# Shaping a minibinder against a plant FHA domain protein

The target is an FHA domain-containing protein from Petrosaviidae, possibly just one domain of it: MASPILMISITKGCKEGETVECNPRSTIRIGRIVRGNTLAIKDPGISQKHLILQFLPEIARWVVTDLGSSNGTCINGGLITPDAPYPLADGDVIKIGEKTVISVIISAPAVEPVAVPRHGRPPRYPKGVVSQVELEDKEDVEEENARRAKGREGG

The starting minibinder has 91 residues: QSREEKYEELLEQYGEMEAFLRIMIRHKAKNKSPEEREKMVKVVLSDKELMKLLMRLFMNFMFVKPDPAEFRRDHEKFWKLLEKKLKEAEQ

Structure prediction before any mutation:
Amino acid sequence: MASPILMISITKGCKEGETVECNPRSTIRIGRIVRGNTLAIKDPGISQKHLILQFLPEIARWVVTDLGSSNGTCINGGLITPDAPYPLADGDVIKIGEKTVISVIISAPAVEPVAVPRHGRPPRYPKGVVSQVELEDKEDVEEENARRAKGREGG
Amino acid sequence: QSREEKYEELLEQYGEMEAFLRIMIRHKAKNKSPEEREKMVKVVLSDKELMKLLMRLFMNFMFVKPDPAEFRRDHEKFWKLLEKKLKEAEQ
């Protein structure tokens, strides 16, 4: 089953303009220029192992985890708790180091449903999850929860 | 939505909450053994106060998106209580 697509874009700082499509099967580590970082950024306020981005299939969410960085990780102006996953949403802004700003873009892929059962009935509800309840959305989110499953069912 | 579909959704959400708990413990107690982390899970799942805090953290994480300060306060409250309950279970 395909996951939502996470793209990150560096909008300020070193590597401004760079985008990265994040592989849901891998942990994306961000930090200074050291071996092992998926995205290495020259910014003296960024720790060697600053944060990771992960897709957690158990809860079907992209998350960010600050790895105990010296200067912390801010999401939309708020400092997140180190060593705890924090949920990412489309439009989130990550600020780390002295000048690095990273924009979060999460989009639903065109997803084929699980294989159609041979019974000729619709499968159990594919849900590719249509119900994401966000009480304080403010209507500038382009996330499409309802498109998690796109059928190619023979009916 | 049928009653059967509603039951399946509730069971799924409970499983997701337990998975969320295990994820939180994996990150916060990363220096503990798997056996110690499993003990933490069992203590949480058997304690009403911890389950209430877990539910609050889970619902906000999954459906409301807490601001970072709110998440930090709830996360700290949860861990302080868990540490207290773990000490009581060892006595």

The site spans the target's strand residues L56, R61, V63, T65 and D92, a loop carrying E58 and I59, and a long loop from G78 to A89. The binder meets it with helix 1, the end of helix 3, the following loop and helix 4. All structures and effects on binding here are computational predictions, not measurements.

Each mutant is compared with the template, the best design so far, and its substitutions carry forward only if it becomes the new template. Below, residues belong to the binder unless marked as the target's.

## The two target loops

With A19K+P66W, predicted binding is greatly reduced. In helix 1, K19 rests against target E58 as alanine does. In the loop after helix 3, P66 makes a backbone hydrogen bond to target Y86, whereas W66 finds no lasting partner. The binder shifts, F20 and M62 leave target I59, and M62 loses its backbone hydrogen bond to target R61. Proline's rigidity may hold the loop in shape, although the two substitutions cannot be separated.

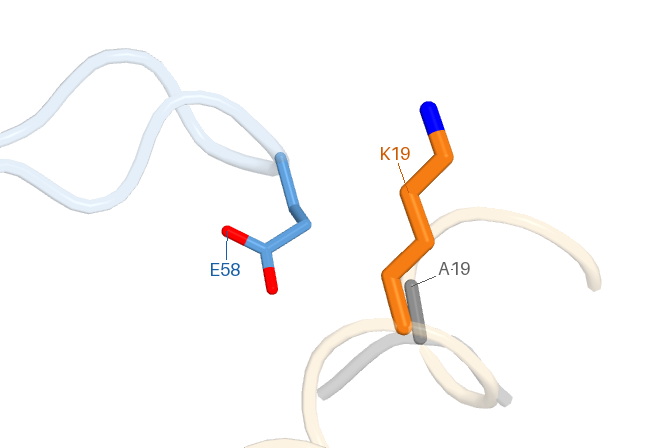
A19K beside target E58, with the old binder overlaid on the new pose, the old side chain gray, the new one orange and target residues blue. The close-ups each come from a single predicted structure, whose polar contacts are dashed; a bond that most other predictions lack is treated as absent in the text.

K30F+R72E is predicted to weaken binding severely. In the template, loop residue K30 forms a salt bridge with target D83, and R72 in helix 4 hydrogen-bonds to the backbone of target L79 and I80. The mutant cannot be placed reliably. Removing two positively charged hydrogen-bond donors plausibly costs it its hold on the long loop.

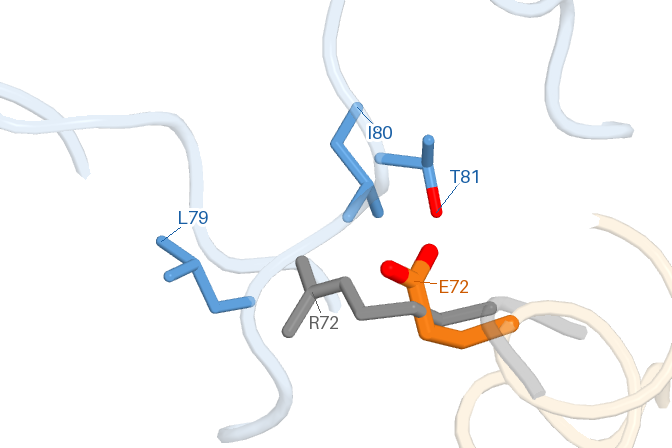
R72E near target L79, I80 and T81, with the mutant overlaid on the template's pose.

E16K+M62R leaves predicted binding essentially unchanged. In helix 1, K16 lies against target E58 and I59, which E16 only grazes. In helix 3, R62 trades methionine's packing against target I59 and R61 for a hydrogen bond to the target I59 backbone, keeping its own backbone bond to target R61. Gains and losses may cancel.

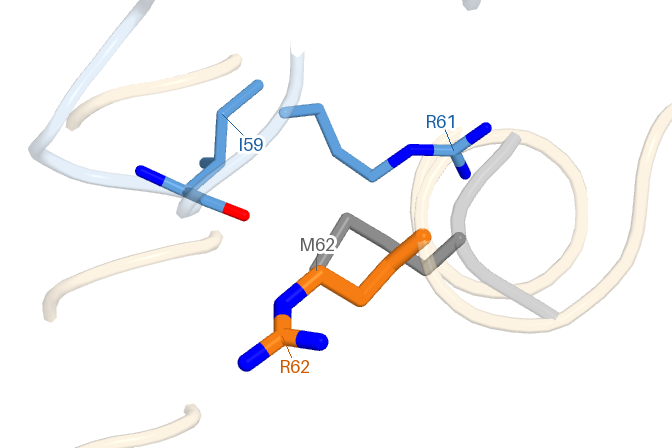
M62R with target I59 and R61.

For G15E+E16L, predicted affinity increases. Position 15 has no persistent contact before or after, while L16 settles against target I59. As the pose adjusts, I23 reaches target E58, A19 leaves it, and F71 loses its packing against target A84. Leucine suits a hydrophobic neighbor, and replacing glycine may steady helix 1, so either could contribute. This mutant becomes the template.

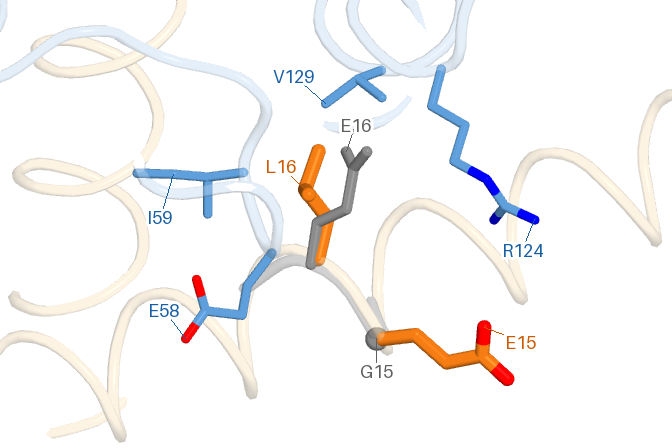
G15E+E16L with target E58, I59, R124 and V129, the old binder overlaid on the new pose.

## Helix 4 and the margins of the interface

Computed binding holds about level with L10S+S46Q. These positions, in helices 1 and 2, make no sustained contact with the target in either form. That may explain why both substitutions are tolerated, even though the pose moves.

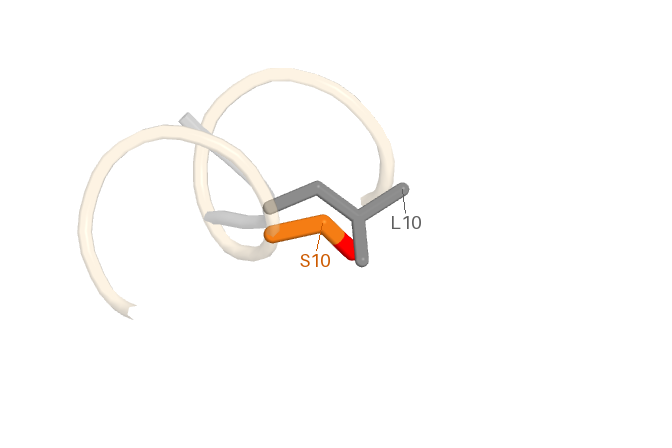
L10S, with the old binder overlaid on the new pose and no target residue near enough to draw.

N60F+R72W sends computed binding sharply down. Position 60 in helix 3 stays off the target. In a shifted pose, W72 lies against target L79, I80, T81 and P82, but arginine's hydrogen bond to the target L79 backbone is gone. Broader packing may be a poor replacement for that polar contact, though F60 could also disturb the binder itself.

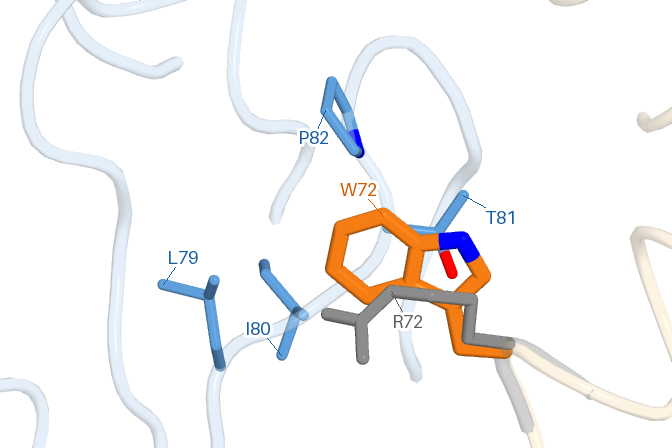
R72W with target L79, I80, T81 and P82, the old binder overlaid on the new pose.

N60Q+F63M makes little difference to predicted affinity. Q60 remains out of contact, and M63, also in helix 3, now brushes target R61. The binder moves so that P66 packs against target Y86 in place of F61. M62 loses both its contact with target I59 and its backbone bond to target R61, suggesting that these can be spared or compensated.

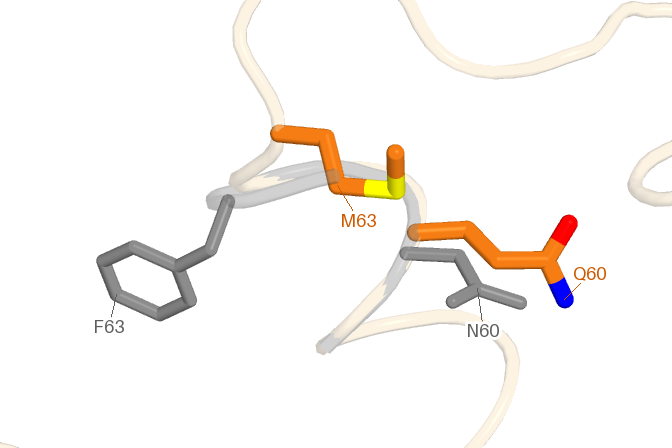
N60Q+F63M, with the old binder overlaid on the new pose and no target residue close enough to show.

The E12W+F71W mutant is predicted to bind worse. In helix 1, E12 gives up a salt bridge with target R124, and W12 meets target P117 instead. In helix 4, F71 only skims the long loop, whereas W71 presses on target Y86. F61 loses target P85 and Y86, and M62 loses target I59. The larger ring at 71 may push helix 3 out of position, but the missing salt bridge is another candidate.

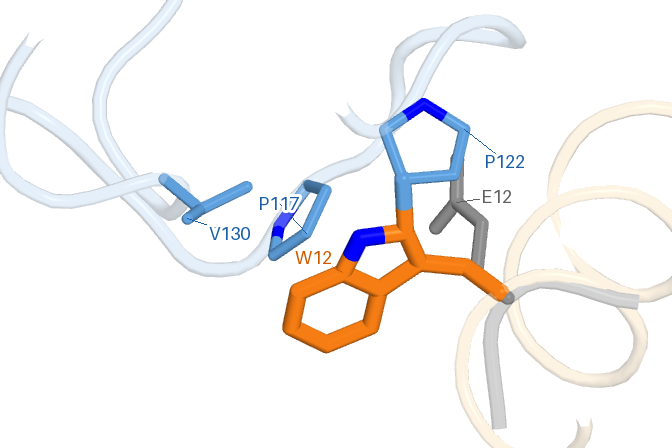
E12W with target P117, P122 and V130, the old binder overlaid on the new pose.

Predicted binding stays much the same with Q13R+P68K. Position 13 in helix 1 remains unengaged. In helix 4, K68 keeps proline's contacts with target G78, I80 and Y86, and adds packing against target I75 and a hydrogen bond to its backbone. Meanwhile helix 1 changes partners, with I23 leaving target E58 and I59 and F20 reaching target P85. The new contacts bring no net predicted gain.

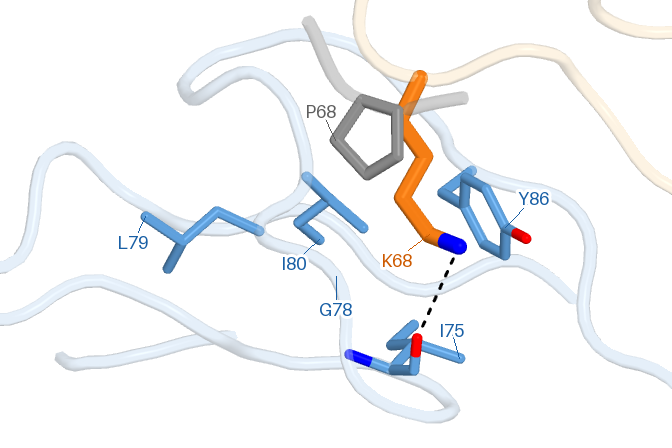
P68K with target I75, G78, L79, I80 and Y86, the old binder overlaid on the new pose.

E12W+L81Q is predicted to bind about as well as the template. The salt bridge to target R124 disappears, and W12 has no stable partner. Position 81 in helix 4 stays off the target, while F71 regains target A84. The bridge thus looks dispensable, which points toward F71W as the likelier problem in E12W+F71W.

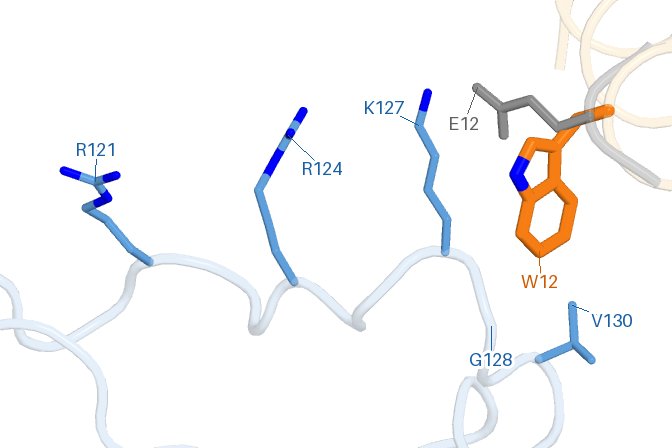
E12W with target R121, R124, K127, G128 and V130.

## Helix 3 and its flanking loops

Predicted affinity decreases steeply with F58I+P66H. Position 58 in helix 3 has no regular target contact in either form. H66 lies against target Y86 but lacks proline's backbone hydrogen bond to it. In the altered pose, H27 leaves target P85, and M62 loses target I59 and its backbone bond to target R61. A changed loop shape could be responsible, as could poorer internal packing around I58.

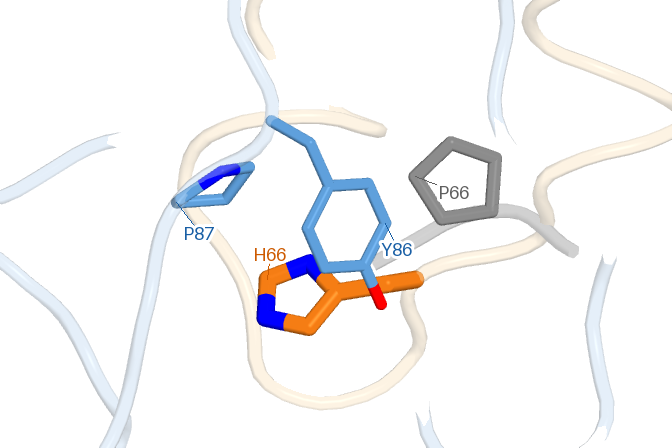
P66H with target Y86 and P87, the old binder overlaid on the new pose.

With E9A+P66D, computed binding goes down. Position 9 in helix 1 remains outside the interface. D66 loses the backbone bond to target Y86, neighboring K65 loses its salt bridge with target D92, and H27 and M62 slip off target P85 and I59, respectively. Tryptophan, histidine and aspartate all forfeit the same bond, suggesting that proline's backbone geometry matters, although each comes with a second substitution.

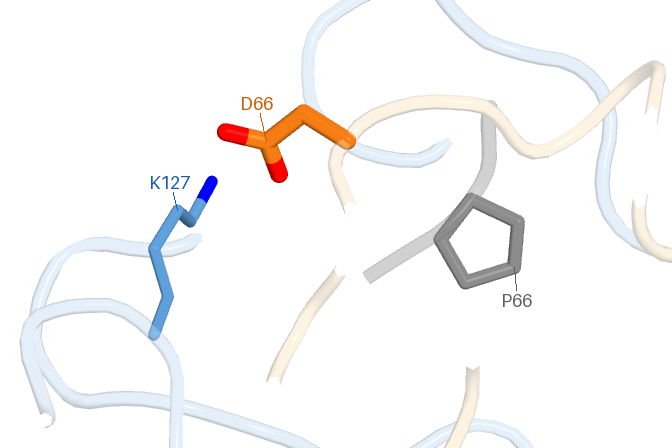
P66D with target K127, the old binder overlaid on the new pose.

E12K+F61I is predicted to bind far worse, and no dependable pose emerges. In the template, F61 sits in a hydrophobic patch formed by target I59, V63, P85, Y86 and P87, which the smaller, branched isoleucine may fill poorly. Losing the E12 salt bridge is tolerated in E12W+L81Q, so suspicion falls on F61I, though K12 might also repel target R124.

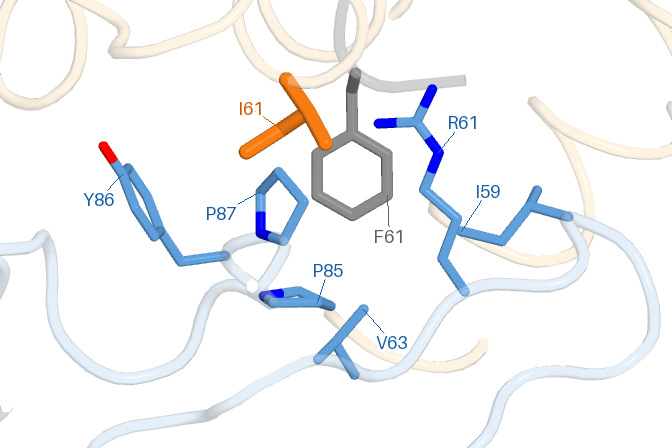
F61I with target I59, R61, V63, P85, Y86 and P87.

L10I+D47P greatly reduces predicted binding and leaves the binder's placement uncertain. Neither original residue holds on to the target, so contacts do not explain the result. Since position 10 accepts serine, one possibility is that proline at 47 distorts the loop leading into helix 3.

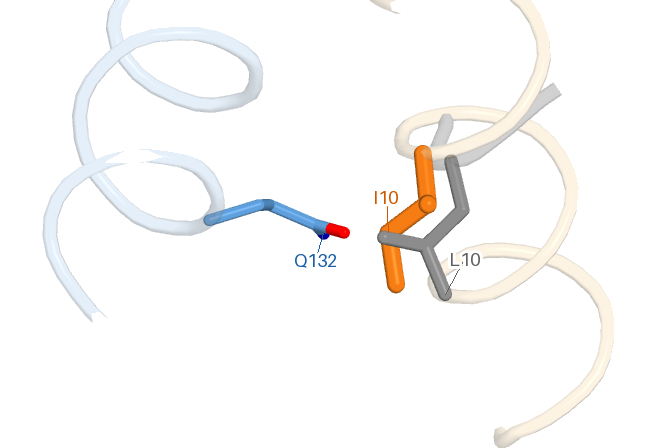
L10I with target Q132, the mutant overlaid on the template's pose.

## The C-terminal end of helix 1

R26K+L53F is predicted to weaken binding. R26 forms a salt bridge with target E58, while K26 makes no lasting contact despite carrying the same charge. Position 53 in helix 3 stays clear of the target, and the pose shifts. Arginine's reach and forked hydrogen-bonding group may matter here, though F53 could act through the binder's fold.

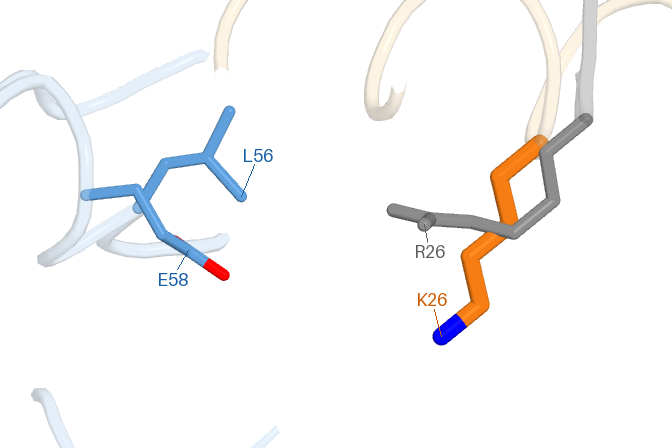
R26K with target L56 and E58.

With H27I+K48P, predicted binding is improved. H27 hydrogen-bonds to target Q54 and touches target T65 and P85, whereas I27 rests on target D83 and P85. The pose shifts, bringing M24 against target P85 too. Position 48, at the start of helix 3, stays out of contact. Isoleucine may suit the target's nonpolar proline ring, and P48 may favor the start of a helix, so neither earns sole credit. Both substitutions are kept.

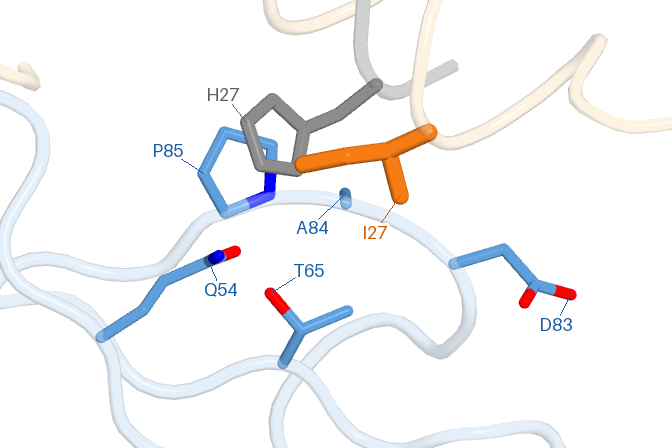
H27I with target Q54, T65, D83, A84 and P85.

## The whole interface

The best design overall carries G15E+E16L+H27I+K48P. It is predicted to bind better than the starting design, and its interface is modelled with confidence.

Its sequence is: QSREEKYEELLEQYELMEAFLRIMIRIKAKNKSPEEREKMVKVVLSDPELMKLLMRLFMNFMFVKPDPAEFRRDHEKFWKLLEKKLKEAEQ

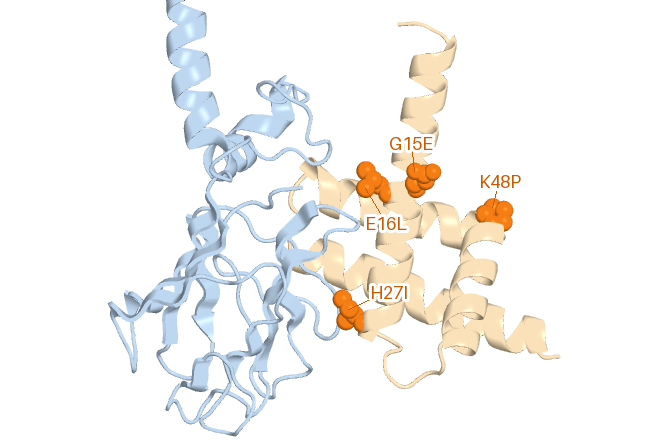
The final complex, with the target pale blue, the binder pale orange and side chains that differ from the start as orange spheres.

The predictions favor a hydrophobic center covering target I59 and P85 through P87. Aromatic F61 spans this patch, supported by nonpolar L16, I23, M24, I27 and M62. They also favor proline at 66, with its backbone bonded to target Y86. Around this center they favor long, positively charged side chains: R26 for target E58, K30 for target D83, K65 for target D92, and R72 for the backbone of target L79. P68 and H75 extend the contact along the long loop. Positions 62 and 68 look more permissive, accepting arginine and lysine, respectively.

Because the substitutions come in pairs, advice on any one position is an inference. With that caution, the predictions argue against replacing F61, P66 or R72, shortening R26 to lysine, enlarging F71 to tryptophan, or placing proline at 47. Preserving backbone hydrogen bonds to the target's long loop appears to serve predicted binding better than adding bulky rings against it.